The binder covers a surface made of an exposed β-strand, the turn beyond it and parts of the neighboring helices, on a sequence from an Alphaproteobacteria arylsulfate sulfotransferase, possibly a single domain of it. All structures and binding effects here are computed, and only experiments could confirm them.

Target sequence: MKSLVIKRSIVIGGHKTSVSLEEAFWQELKRIAGHQRVTLSSVVGSIDMQRQQGNLSSAIRLFVLEQTRARALDANAQRPDNGAEVSAAG

Starting binder: GYQTIELRSSSGRTVTVTAPDMDVNTLAQILSQALRIIEQVLREDPADGNELIFIMPGTQASTGEVYELELRATLDDKGEVAELVLLGVRQ

In silico complex, binder last:
């Protein structure tokens, strides 16, 4: 299934910043903002402030990727140790 | 539920708004503010299509409460706002 790129205009402090993101990235950004209990505007503003070069949409995609990887690593670290070991000591 | 509210553009044309069932006076006030900001944004950066999605603040004047609004704007053939849909409201 193809994911359409949708242009969204984000108004922060009276200034407009446009982002063009596939719906999947936008939905994940919204979920990340909700988990961090912050607004979408503040997350985008933080990413915009921290980037030195490149476009904002790419910076957001990388942010989403990094957050997704961090969640996966966190989930693996929290798995219970349910291993049963078969001893072959003889 | 949803309701329909009519606003006036800065050129005096009617802009139809679809919004959740909330206090109509609050909605009209906040959405009128939002419409003016959208009009300014479009003057500075004309759209390359007929639909745009905006994320913007809205402040209720009587209480000072600030909302984060998600709005879809539909433009007419001249690039002016004809319709708005309030897709979401958050605090």
């Amino acid at each position: 299934m193809k994911s359409l790129v949708i242009k969204r205009s984000i108004v922060i402090g009276g200034h407009k910043t446009s982002v063009s993101l596939e719906e999947a990235f936008w939905q994940e950004l919204k979920r990340i903002a909700g988990h961090q209990r912050v607004t979408l505007s503040s997350v985008v503003g933080s990413i915009d402030m921290q980037r030195q070069q490149g476009n904002l949409s790419s910076a957001i995609r990388l942010f989403v990727l990094e957050q997704t990887r961090a969640r996966a690593l966190d989930a693996n670290a929290q798995r219970p140790d349910n291993g049963a070991e078969v001893s072959a000591a003889g | 539920g949803y309701q329909t509210i009519e606003l006036r553009s800065s050129s005096g044309r009617t802009v139809t708004v679809t919004a959740p069932d909330m206090d109509v006076n609050t909605l009209a006030q906040i959405l009128s503010q939002a419409l003016r900001i959208i009009e300014q944004v479009l003057r500075e950066d004309p759209a390359d299509g007929n639909e745009l999605i905006f994320i913007m603040p809205g402040t209720q004047a009587s209480t000072g409460e600030v909302y984060e609004l998600e709005l879809r704007a539909t433009l007419d053939d001249k690039g002016e706002v004809a319709e708005l849909v309030l897709l979401g409201v958050r605090q």

Every change is to the binder. Each candidate is compared with the reference, the best design so far, which is initially the starting binder.

The first candidate is Glu70Lys + Arg90Gly. Glu70, on the binder's fourth strand, forms a salt bridge with target Lys30, and Arg90, on the fifth, hydrogen-bonds to the backbone of target Val38. Predicted affinity falls sharply. No reliable complex emerges; repulsion between lysines is plausible, but the two changes cannot be separated.

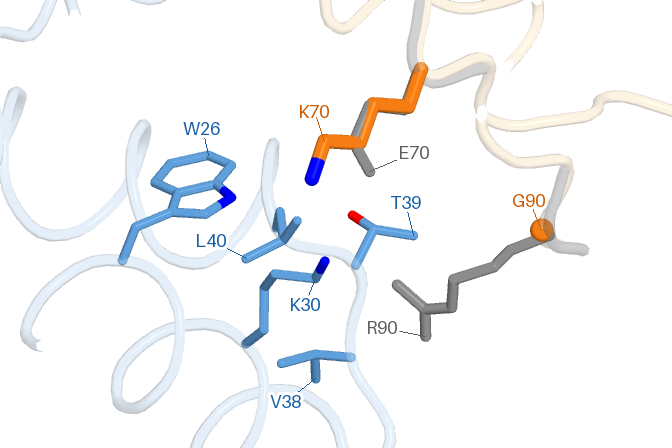
Glu70Lys + Arg90Gly laid onto the reference pose near target Lys30 and Val38, with old side chains gray, new ones orange and target residues blue. These views use one predicted model apiece and draw its polar contacts as dashes; some don't hold up in repeat predictions, and the text doesn't count them.

Ile55Glu alters the third strand, where the isoleucine pairs its backbone with target Ser9 and Val11 and rests against Ile10 and Trp26. Predicted binding is essentially unchanged, and Ile55 stays. The glutamate keeps the backbone pairing, touches target Ile10 and Leu40, and forms a salt bridge with Arg8, which may offset the lost Trp26 contact.

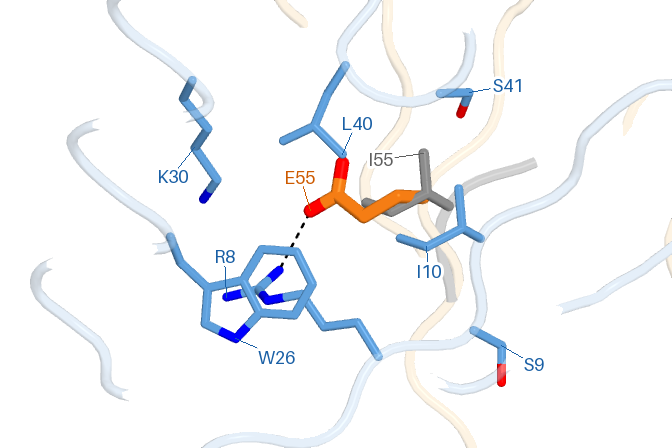
Ile55Glu with target Arg8, Ile10, Trp26 and Leu40.

Ile55Lys + Glu70Met replaces that same isoleucine along with the acidic partner of target Lys30. The pair is predicted to impair binding severely. The binder's placement becomes uncertain, perhaps because it gains positive charge and loses negative charge near target Arg8 and Lys30.

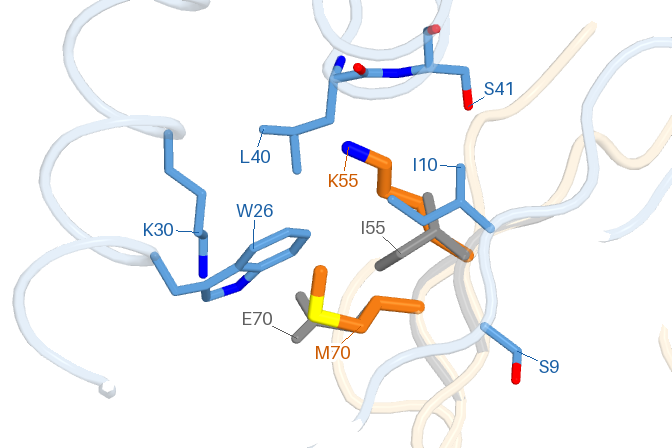
Ile55Lys + Glu70Met laid onto the reference pose near target Ile10, Trp26 and Lys30.

Ile55His puts a polar ring where the isoleucine meets target Ile10 and Trp26. Predicted binding is greatly reduced, with no dependable pose. Histidine probably supplies neither isoleucine's aliphatic fit nor glutamate's compensating charge.

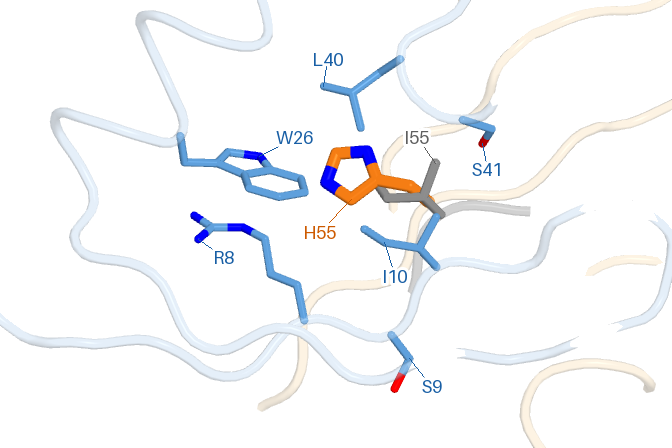
Ile55His beside target Arg8, Ile10 and Trp26.

Ile55Tyr tries a larger aromatic side chain against the same target residues. Predicted affinity falls, and the pose is again unresolved. Rings may fit poorly here, though bulk alone cannot be the reason, since tyrosine costs less than histidine.

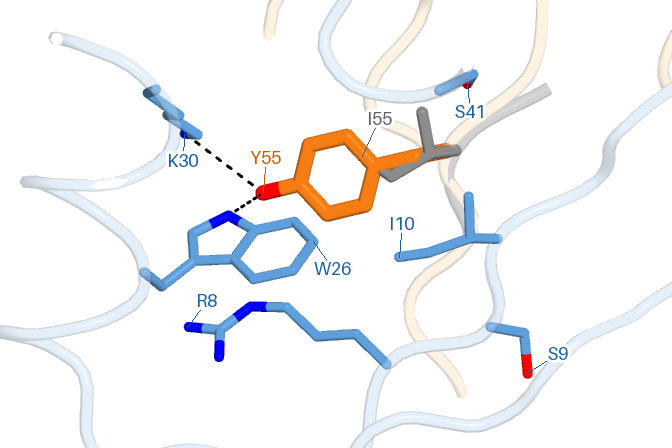
Ile55Tyr with target Arg8, Ile10, Trp26 and Lys30.

Glu68Thr changes a fourth-strand residue that lies against target Thr39 and Leu40, hydrogen-bonding to the backbone of Leu40 and Ser41 and to the Ser41 side chain. It is predicted to diminish binding greatly. No trustworthy arrangement results, and threonine is probably too short to reproduce those bonds.

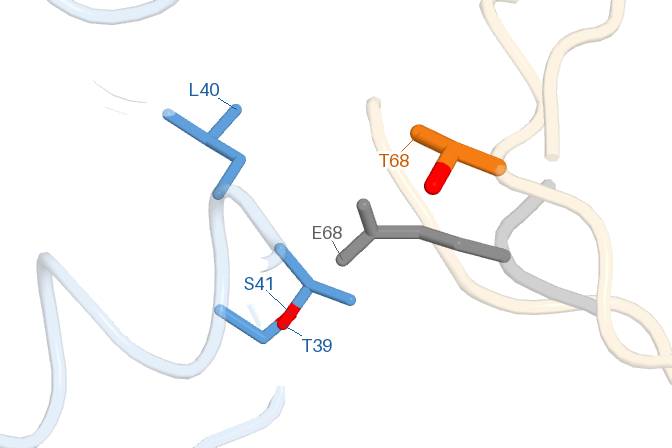
Glu68Thr at target Thr39, Leu40 and Ser41.

Glu68Tyr offers a longer hydroxyl-bearing side chain in place of the glutamate bonded to target Leu40 and Ser41. Predicted affinity falls steeply, leaving the complex ill defined. Reach seems insufficient: backbone amides at the start of a helix generally favor a negatively charged acceptor.

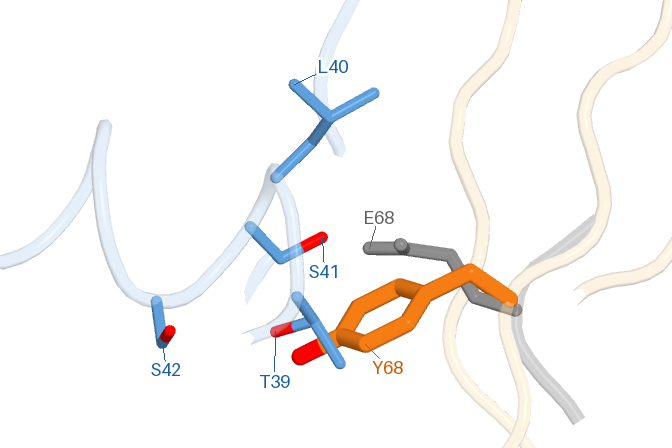
Glu68Tyr laid onto the reference pose by target Thr39 through Ser42.

Phe54His exchanges the third-strand ring that leans on target Ser9. Predicted binding is reduced. The binder shifts, with His54 touching target Val11 instead. Despite new contacts elsewhere, binder Ile55 loses its backbone bond to target Ser9 and its contact with Ile10, and binder Met56 leaves Val11. Phenylalanine may help keep the strands aligned.

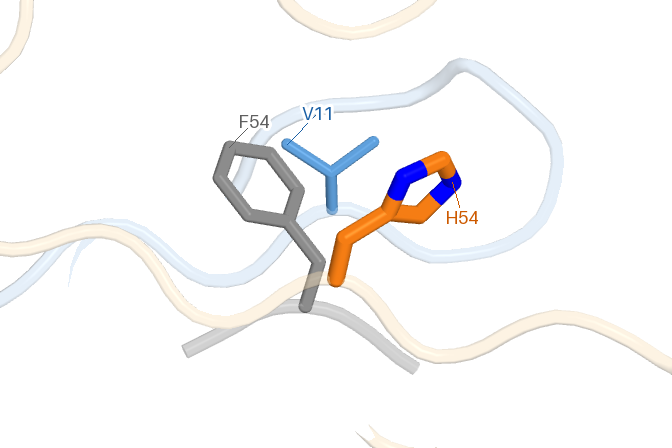
Phe54His near target Val11, with the old binder laid onto the new pose.

Ile53Thr affects the adjacent residue, which touches target Arg8 and pairs with the backbone of Ser9. The change is predicted to impair binding. Threonine retains both interactions, so the contacts do not explain the result.

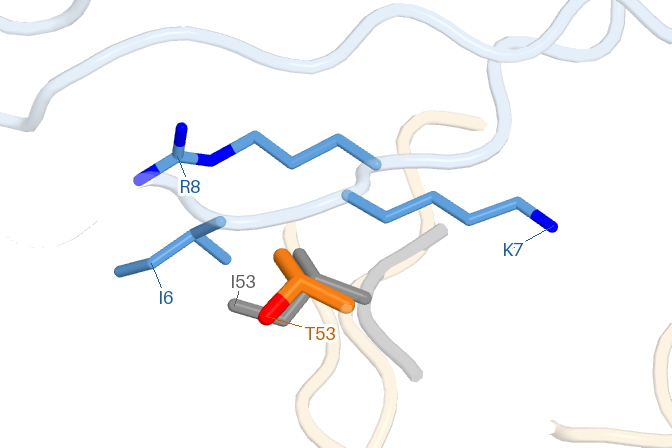
Ile53Thr alongside target Ile6, Lys7 and Arg8.

Gly88Asp adds a side chain on the fifth strand, where glycine makes no lasting contact with the target. Predicted affinity rises, and this candidate becomes the reference. Asp88 forms a salt bridge with target Lys30, while binder Arg90 gains a hydrogen bond to that lysine's backbone. Better charge pairing is the likely cause.

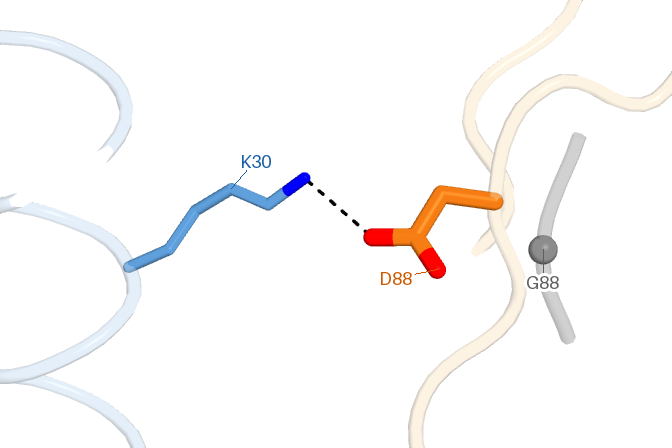
Gly88Asp and target Lys30.

Glu68Leu, made with Asp88 in place, substitutes a hydrocarbon for the carboxylate held by target Leu40 and Ser41. Predicted binding is much reduced, and no convincing pose is found. Leucine's side chain cannot accept hydrogen bonds, and together with threonine and tyrosine it suggests that the carboxylate itself matters.

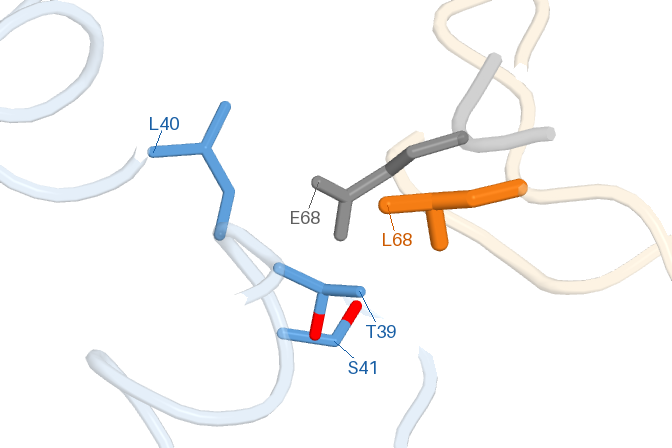
Glu68Leu next to target Thr39, Leu40 and Ser41.

Phe54Val + Glu70Arg replaces the ring on target Ser9 and a glutamate that, in this reference, bridges to both target Arg8 and Lys30. Predicted affinity falls by a wide margin. The binding geometry is uncertain; arginine may repel those basic residues and valine may support the strand less well, but neither is tested alone.

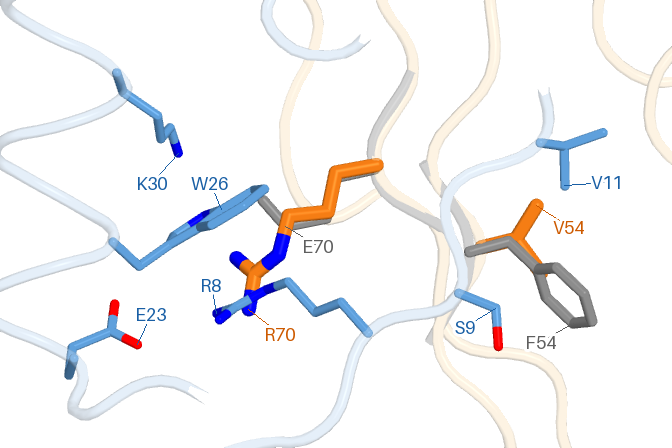
Phe54Val + Glu70Arg laid onto the reference pose near target Arg8, Ser9, Val11 and Lys30.

Glu44Arg reverses a charge on the first helix, at a position with no persistent target contact. It is predicted to diminish binding strongly, and the binder cannot be placed reliably. No lost contact accounts for this, although longer-range repulsion from the basic target surface could.

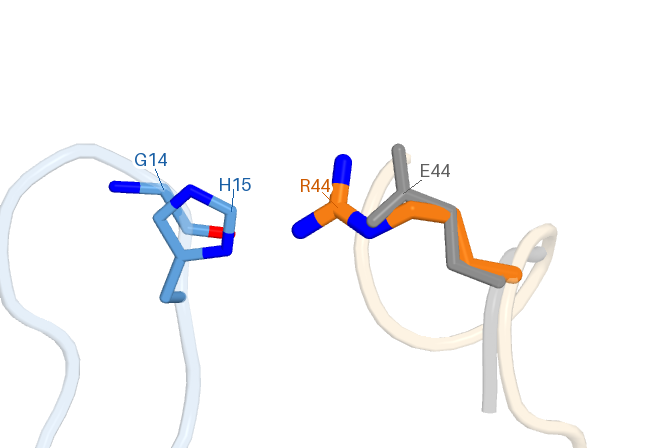
Glu44Arg laid onto the reference pose near target Gly14 and His15.

Gln40Arg + Met56Val combines a first-helix position lacking any stable target contact with a third-strand residue resting on target Val11. Predicted binding is improved, and both changes enter the reference. Arg40 touches target Gly14 and hydrogen-bonds to its backbone, while Val56 keeps the Val11 contact. The gain could come from the new bond, valine's preference for strands, or both.

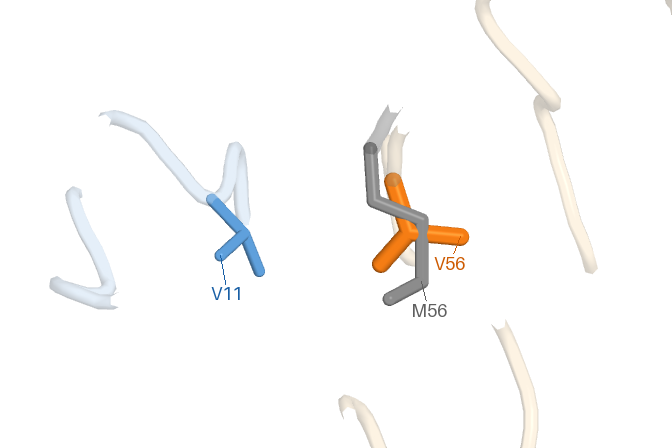
Met56Val beside target Val11.

Ala28Arg lies earlier in the first helix, where alanine does not engage the target. Predicted binding is about the same, so Ala28 is retained. Arginine finds no partner either, presumably because it is too far from the interface.

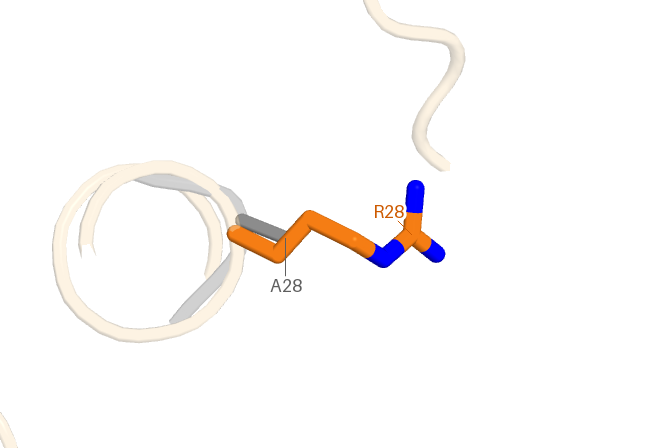
Ala28Arg, with no target residue near enough to draw.

Leu52Glu changes a third-strand residue that has no consistent contact with the target. It is predicted to boost binding and is carried forward. Glu52 lies against target Ser9 and Lys16, hydrogen-bonding to the former and forming a salt bridge with the latter. Binder Asp45 trades its own salt bridge to Lys16 for a backbone hydrogen bond, and binder Val41 loses touch with that lysine. The new polar contacts apparently outweigh these losses.

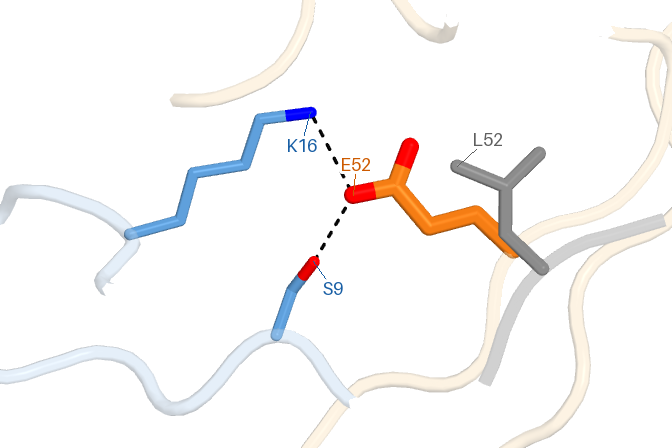
Leu52Glu with target Ser9 and Lys16.

Arg40Lys swaps one basic residue for another where the arginine now only grazes target Gly14. Predicted binding is effectively unchanged, and Arg40 remains. Lysine brushes Gly14 just as lightly, and binder Val41 regains contact with target Lys16. Such a marginal position probably distinguishes little between the two side chains.

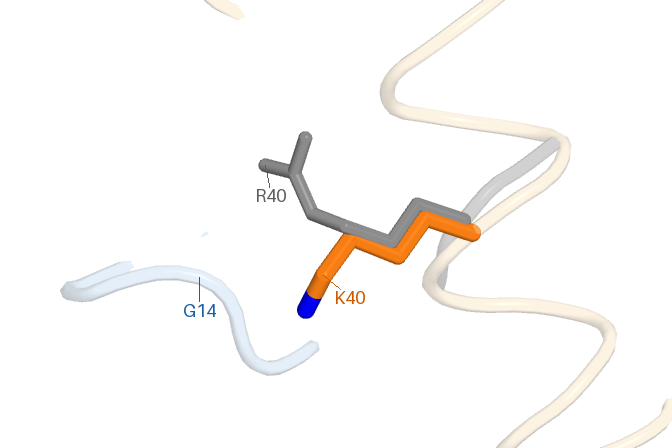
Arg40Lys near target Gly14.

The best design overall carries Gln40Arg + Leu52Glu + Met56Val + Gly88Asp. Its predicted binding is greatly improved over the start, and its interface is modelled with confidence.

Final binder: GYQTIELRSSSGRTVTVTAPDMDVNTLAQILSQALRIIERVLREDPADGNEEIFIVPGTQASTGEVYELELRATLDDKGEVAELVLLDVRQ

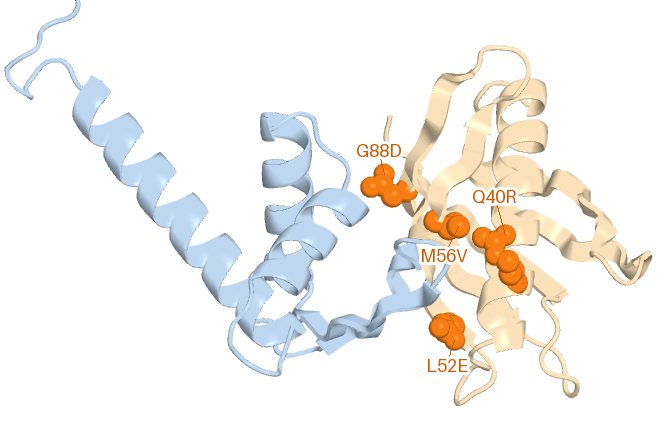
The whole final complex, with the target pale blue, the binder pale orange and side chains that differ from the start as orange spheres.

The predictions favor a binder that pairs a strand with target Ser9 and Val11 through the backbone of binder positions 53 and 55. Along that strand they prefer isoleucine to threonine at 53 and phenylalanine to histidine at 54. Position 55 suits isoleucine against target Ile10, Trp26 and Leu40, or a glutamate that reaches Arg8. Binder Val56 and Arg40 are favored as a pair, with lysine serving about equally at 40.

Around the strand, the predictions favor acidic binder side chains: Glu52 for target Ser9 and Lys16, Glu68 for the hydrogen-bond donors of Leu40 and Ser41, Glu70 for Arg8, Trp26 and Lys30, and Asp88 for Lys30. The case for Glu70 rests on its contacts and on combined changes only. The models disfavor histidine or tyrosine at 55, loss of the carboxylate at 68, arginine at 44, and combinations that put a positive charge at 55 or 70.